Mutations at a nanobody interface with a DUF3764 domain-containing protein

The starting design is a 116-residue nanobody (VHH) set against the helices and strands of a DUF3764 domain-containing protein from Pseudomonadota. All structures and binding effects described here are predicted by computation, not measured.

Target: MKLIMNFEVSKGYETWKKAFLANEPMRQRHNINLLAYGHADDNENNVYSVIEIPAMEVMQDMLKDPDMVTLRENAGVILETQSMIKLVE

Starting design: QVQLQESGGGLVQPGGSLRLSCAASGDISRFNSLGWYRQSPGKQRELVATIFSGGVADHVYSVKGRFTISRENAKNAWYLQMNSLKPEDTGVYYCHARTFSGTDSWGQGTQVTVSS

Predicted starting complex, target first:
Amino acid sequence: MKLIMNFEVSKGYETWKKAFLANEPMRQRHNINLLAYGHADDNENNVYSVIEIPAMEVMQDMLKDPDMVTLRENAGVILETQSMIKLVE
Amino acid sequence: QVQLQESGGGLVQPGGSLRLSCAASGDISRFNSLGWYRQSPGKQRELVATIFSGGVADHVYSVKGRFTISRENAKNAWYLQMNSLKPEDTGVYYCHARTFSGTDSWGQGTQVTVSS
Repeated sequence: MKLIMNFEVSKGYETWKKAFLANEPMRQRHNINLLAYGHADDNENNVYSVIEIPAMEVMQDMLKDPDMVTLRENAGVILETQSMIKLVE
Repeated sequence: QVQLQESGGGLVQPGGSLRLSCAASGDISRFNSLGWYRQSPGKQRELVATIFSGGVADHVYSVKGRFTISRENAKNAWYLQMNSLKPEDTGVYYCHARTFSGTDSWGQGTQVTVSS
């Protein structure tokens, strides 16, 4: 299944991008496929990513992982701005 | 606008538990996210937990392991189970919902007081 993730960042896009791309080993462990990422053209702090996951439980497991909690905090993810949309093809 | 009403607040001793409920006047399956925020005296309202339409929950670090958000679509309700309460958890708790188009709805708030 494919998810669109959206959130704002407080520490700059390049800080988030560096942390996000470096997190590929965790994505591989959870069978998460990164399809696309970037920021909105008119707001570099408004970040989008598109991921493919085997099941919604995988997303729940990843969000509970302490390493992921730390990564999102260090990357400056503003949790109250999050949205998560499941795409149906 | 969907109307939201909190219940379950009150006075509790440190280490105690409370369960907050949010009842919605309409079908909650229309929301991308359902949440709980709190406002302590002299502070800004802050996120506590969110549950998304797919069932994935996210909790802020300060409450992780102590609080659990859950939802019941059939009852148009969501809940915050609060365990191991601390004096710093004292505040007004608001339920929150956001549609897929980004429209927010808020409850009126319920007081939670953890007496030291």

Residues are numbered sequentially along each chain, not by an antibody scheme. In the binder's CDR2, Phe52 lies along target residues Gln82 to Met84, Val56 nestles among Met56, Met59, Gln60 and Met84, and Asp58 forms a salt bridge with Arg72. Binder Asn32 and Arg98 hydrogen-bond to the target backbone at Met84 and Glu80, respectively, while framework residues Tyr37 and Leu47 rest against target Glu80. All mutations are in the binder, and each candidate is built on and compared with the current lead, initially this design.

With G55S + D58V + R98Q + F100Y, the modelled interface deteriorates sharply. The candidate cannot be placed reliably, so its contacts are unknown. Valine cannot reproduce Asp58's salt bridge to target Arg72 or its hydrogen bond to Gln82, a plausible cost, though no single mutation can be blamed.

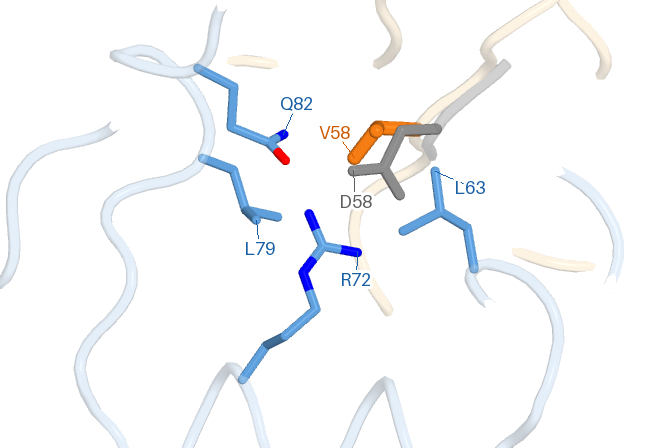
D58V, overlaid on the earlier pose near target Leu63, Arg72 and Gln82, with the old side chain gray, the new one orange and target residues blue. These views use one predicted model apiece and draw its polar contacts as dashes; only those that persist from model to model count as bonds in the text.

G54V improves the modelled interface greatly. Gly54 only grazes target Met56, whereas valine sits against Met56, Met84 and Lys86, probably filling a hydrophobic space that glycine leaves open. Binder Asn32 and Val56 gain contact with target Ser83 and Leu63, respectively, although binder Lys64 loses its hydrogen bond to the Leu63 backbone. This candidate becomes the current lead.

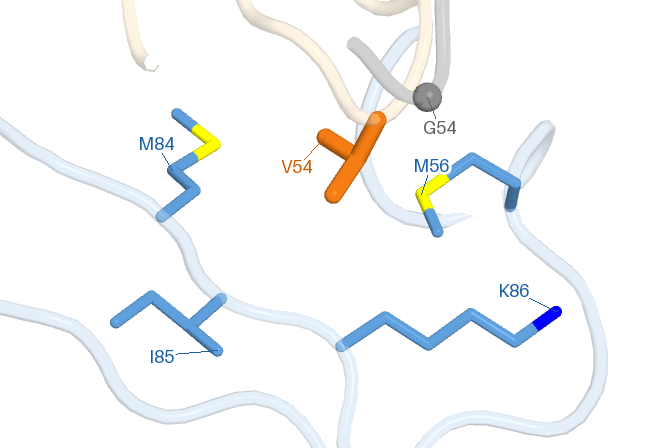
G54V with target Met56, Met84, Ile85 and Lys86.

The combination S53R + D58N + R98Q + F100N causes a large deterioration of the modelled interface. No dependable pose emerges. The mutations remove the charge facing target Arg72, shorten the side chain that reaches the Glu80 backbone and replace the ring now resting on Ile85. Any of these, or the added bulk at position 53, could contribute.

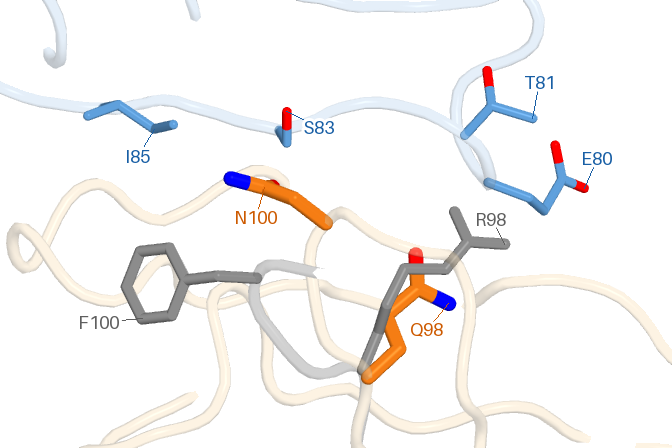
F100N and R98Q, overlaid on the earlier pose, with target Glu80, Thr81, Ser83 and Ile85.

For F52Y + V54L + D58S + F100L, the modelled interface deteriorates severely. Its geometry is too uncertain to assign contacts. Serine gives up the salt bridge to target Arg72, and the larger residues at 52 and 54 may crowd Met84, but these effects cannot be separated.

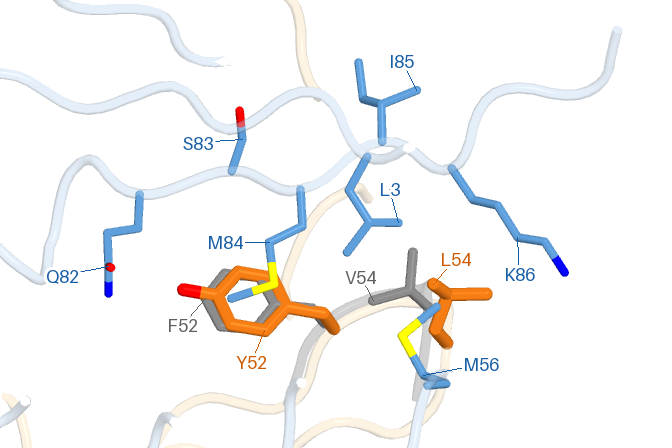
V54L and F52Y, overlaid on the earlier pose, near target Met56, Gln82, Met84 and Lys86.

A57E makes the modelled interface deteriorate. Both alanine and glutamate hydrogen-bond to target Gln60 through their backbone, so the added charge finds no new partner. A contact between binder Lys64 and target Lys64 disappears, but the contacts offer no clear explanation.

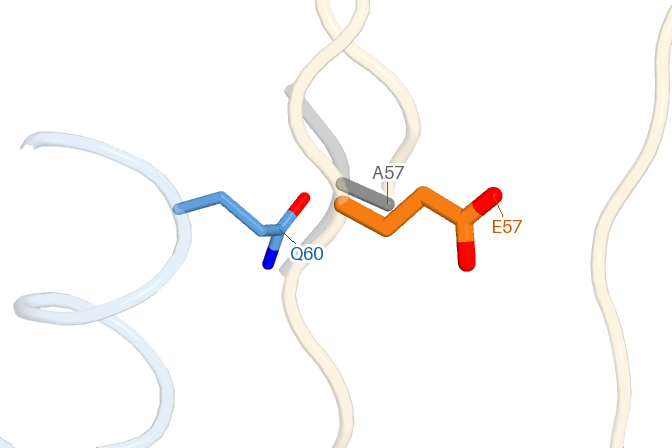
A57E beside target Gln60.

The modelled interface also deteriorates with F52Y alone. Tyrosine retains contact with target Gln82 and Met84 and adds a hydrogen bond to Gln82, but loses Ser83. The new bond apparently does not make up for the altered fit of the ring along the strand.

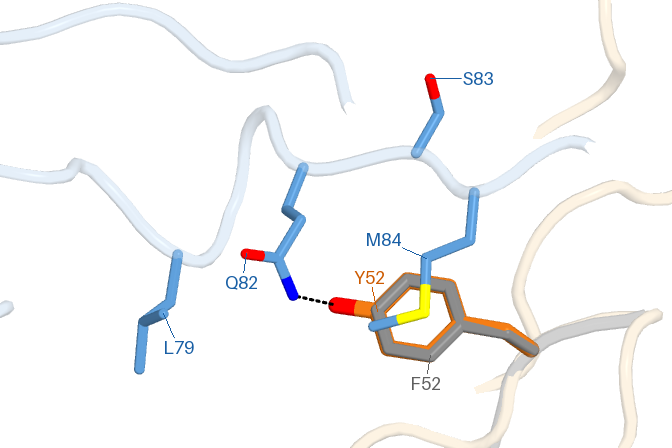
F52Y with target Leu79, Gln82, Ser83 and Met84.

F100Y leaves the modelled interface essentially unchanged. Either ring rests on target Ile85, and the hydroxyl adds no hydrogen bond to the target, suggesting that the ring is what matters. The current lead keeps phenylalanine.

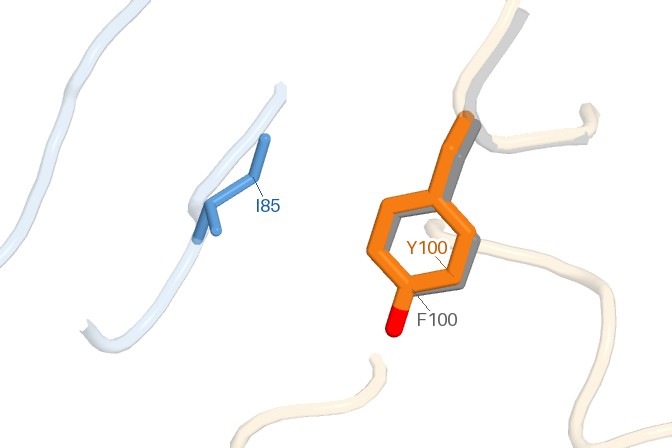
F100Y beside target Ile85.

With V56T, the modelled interface deteriorates drastically. Val56 sits among target Met56, Met59, Gln60, Leu63 and Met84, whereas the threonine candidate has no trustworthy placement. The two side chains are nearly the same shape, so the likely cause is a hydroxyl replacing a methyl group in largely hydrophobic surroundings.

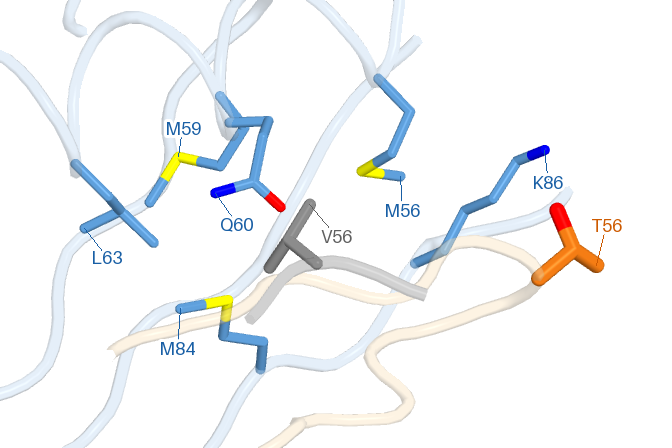
V56T, overlaid on the earlier pose, among target Met56, Met59, Gln60, Leu63 and Met84.

F52M + V56F + A57V + R98N produces a steep deterioration of the modelled interface. The binder's position is left unresolved. Phenylalanine may be too large for the space around Val56, but the candidate also removes the ring lying along target Gln82 to Met84 and the arginine that reaches Glu80.

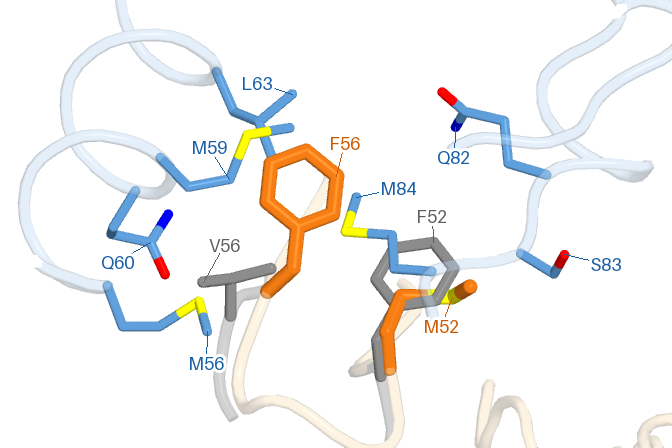
V56F and F52M, overlaid on the earlier pose, near target Met56, Leu63, Gln82 and Met84.

G102R improves the modelled interface. Glycine makes no lasting contact with the target, while arginine hydrogen-bonds to Asn6 and the backbone of Thr81. Its length and hydrogen-bond donors appear to let CDR3 reach this polar patch. The mutation joins G54V in the current lead.

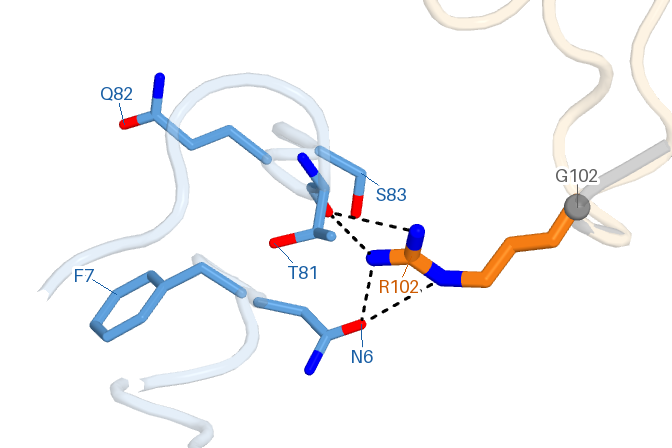
G102R with target Asn6, Thr81, Gln82 and Ser83.

Under G55R, the modelled interface deteriorates heavily. Gly55 only brushes target Gln60, and no credible pose is found with arginine. The loop may need a backbone conformation that favors glycine, or a bulky positive group may sit poorly near target Lys86; the contacts do not settle this.

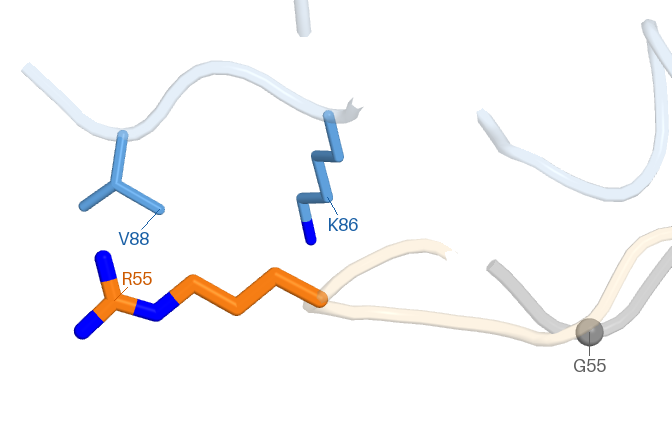
G55R, overlaid on the earlier pose, with target Lys86 and Val88.

With A57V + H59I + F100Y + D104S, the modelled interface improves. Val57 keeps the backbone hydrogen bond to target Gln60 and Tyr100 stays on Ile85, while Ile59 and Ser104 make faint new contacts with Val69 and Glu80, respectively. Elsewhere, binder Tyr37 gains a hydrogen bond to the Glu80 backbone, His96 meets Glu80, and Tyr61 meets Pro66. Binder Leu47 loses contact with Glu80, and Arg98 and Arg102 give up their respective backbone bonds to Glu80 and Thr81. Removing a negative charge near target Glu80 may help, but the gain belongs to the set, and all four mutations pass into the current lead.

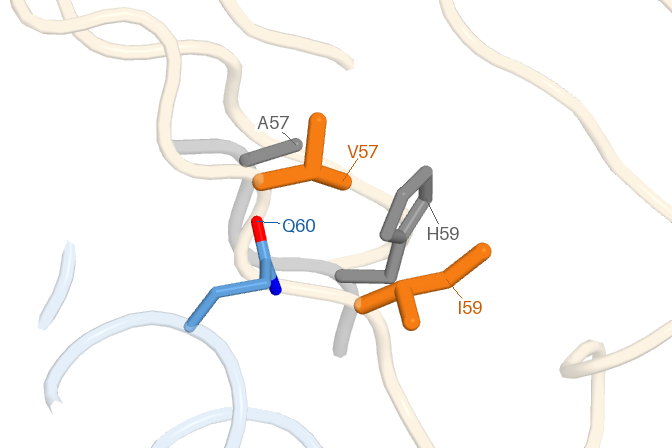
A57V and H59I, with target Gln60.

R102P leads to a deterioration of the modelled interface. In the current lead, Arg102 hydrogen-bonds to target Asn6 and Asn46 and forms a salt bridge with Glu8. Proline keeps none of these, and binder Arg98 also loses its salt bridge to Glu8, supporting a role for positive charge at this patch.

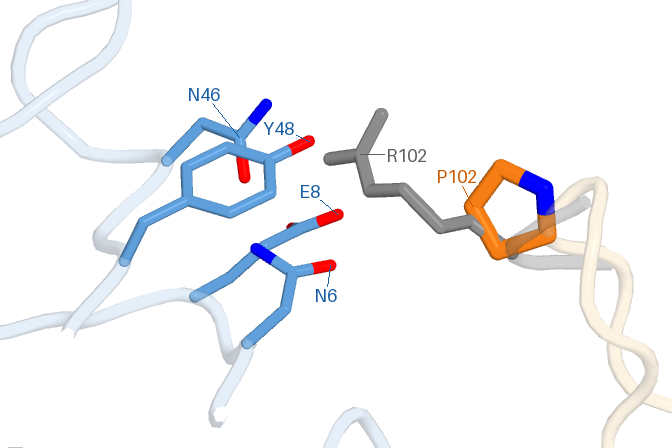
R102P with target Asn6, Glu8, Asn46 and Tyr48.

On the reversion V54G, the modelled interface deteriorates substantially. Valine's contact with target Met56 and Met84 shrinks to a slight touch on Met56. Binder Lys64 loses its hydrogen bond to the backbone of target Lys64, and Arg98 loses its salt bridge to Glu8. Filling the space at position 54 therefore seems to steady distant contacts as well.

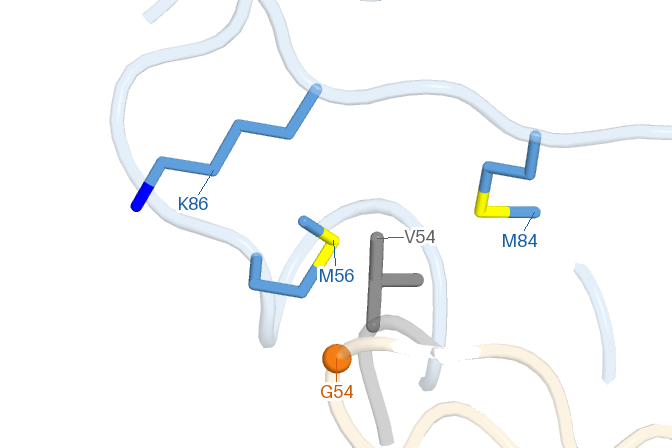
V54G with target Met56, Met84 and Lys86.

The modelled interface deteriorates with S53A + V57L + R98K + Y100E. Ala53 loses a marginal contact with target Met84, and Leu57 preserves the backbone bond to Gln60. Lys98 still holds Thr81 but lacks the salt bridge to Glu8, and Glu100 leaves Ile85. Binder Arg102 trades Glu8 and Asn46 for a hydrogen bond to Tyr48. The losses at Glu8 and Ile85 are plausible causes, though neither is isolated.

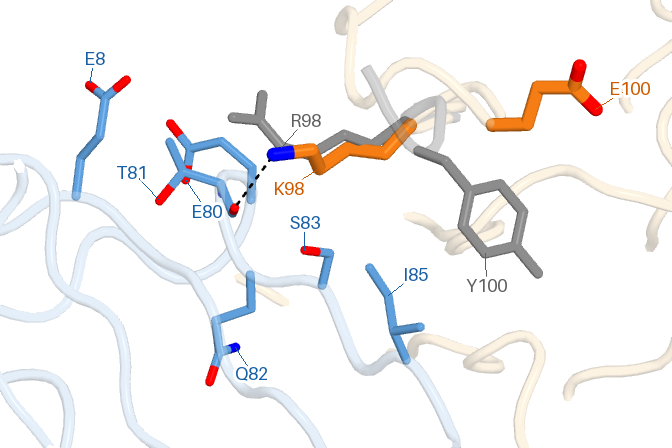
R98K and Y100E near target Glu8, Thr81, Ser83 and Ile85.

N32T + F52L + V57Q + Y100V brings a large deterioration of the modelled interface. Thr32 still touches target Ser83 but loses the hydrogen bond to the Met84 backbone, and Val100 only skims Ser83 and Ile85. Leu52 and Gln57 keep their predecessors' partners. Binder Tyr37 loses its hydrogen bond to Glu80, and Tyr61 and His96 lose their contacts with Pro66 and Glu80. Regained contacts from Leu47, Asp58 and Arg98 apparently do not offset what may be a looser hold on the strand.

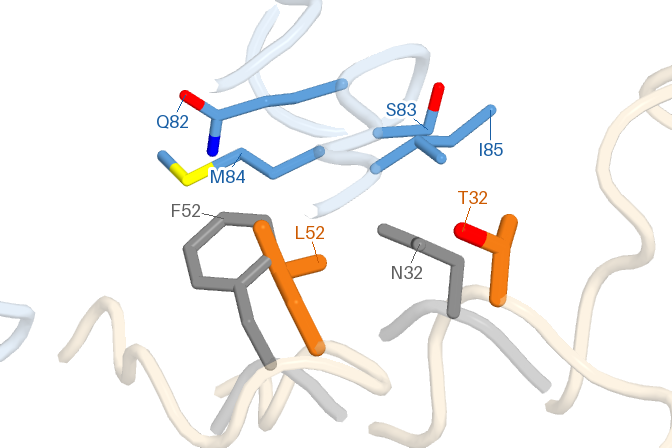
F52L and N32T with target Gln82, Ser83, Met84 and Ile85.

The best design overall carries G54V + A57V + H59I + F100Y + G102R + D104S. Its modelled interface is greatly improved over the start and is predicted with confidence.

Final design: QVQLQESGGGLVQPGGSLRLSCAASGDISRFNSLGWYRQSPGKQRELVATIFSVGVVDIVYSVKGRFTISRENAKNAWYLQMNSLKPEDTGVYYCHARTYSRTSSWGQGTQVTVSS

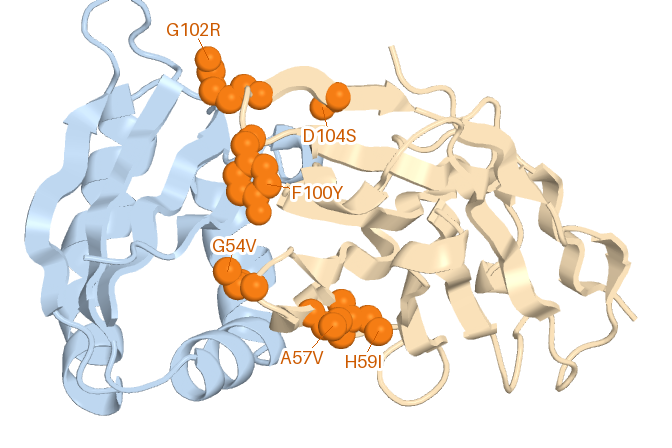
The whole final complex, with the target pale blue, the binder pale orange and side chains that differ from the start as orange spheres.

Against this target, the predictions favor compact hydrophobic side chains in CDR2, specifically valine at binder positions 54 and 56, covering the patch formed by target Met56, Met59, Leu63 and Met84. They also favor Phe52 along the target strand, Gly55 in the loop, and Arg102 reaching target Asn6, Glu8 and Asn46. Phenylalanine and tyrosine serve about equally at position 100, against target Ile85. Retaining Asn32 for the Met84 backbone, Asp58 for Arg72 and Arg98 for Glu8 and Thr81 also looks favorable, although these were changed only in combinations. The predictions disfavor glycine at 54, a hydroxyl at 52 or 56, arginine at 55, glutamate at 57 and proline at 102.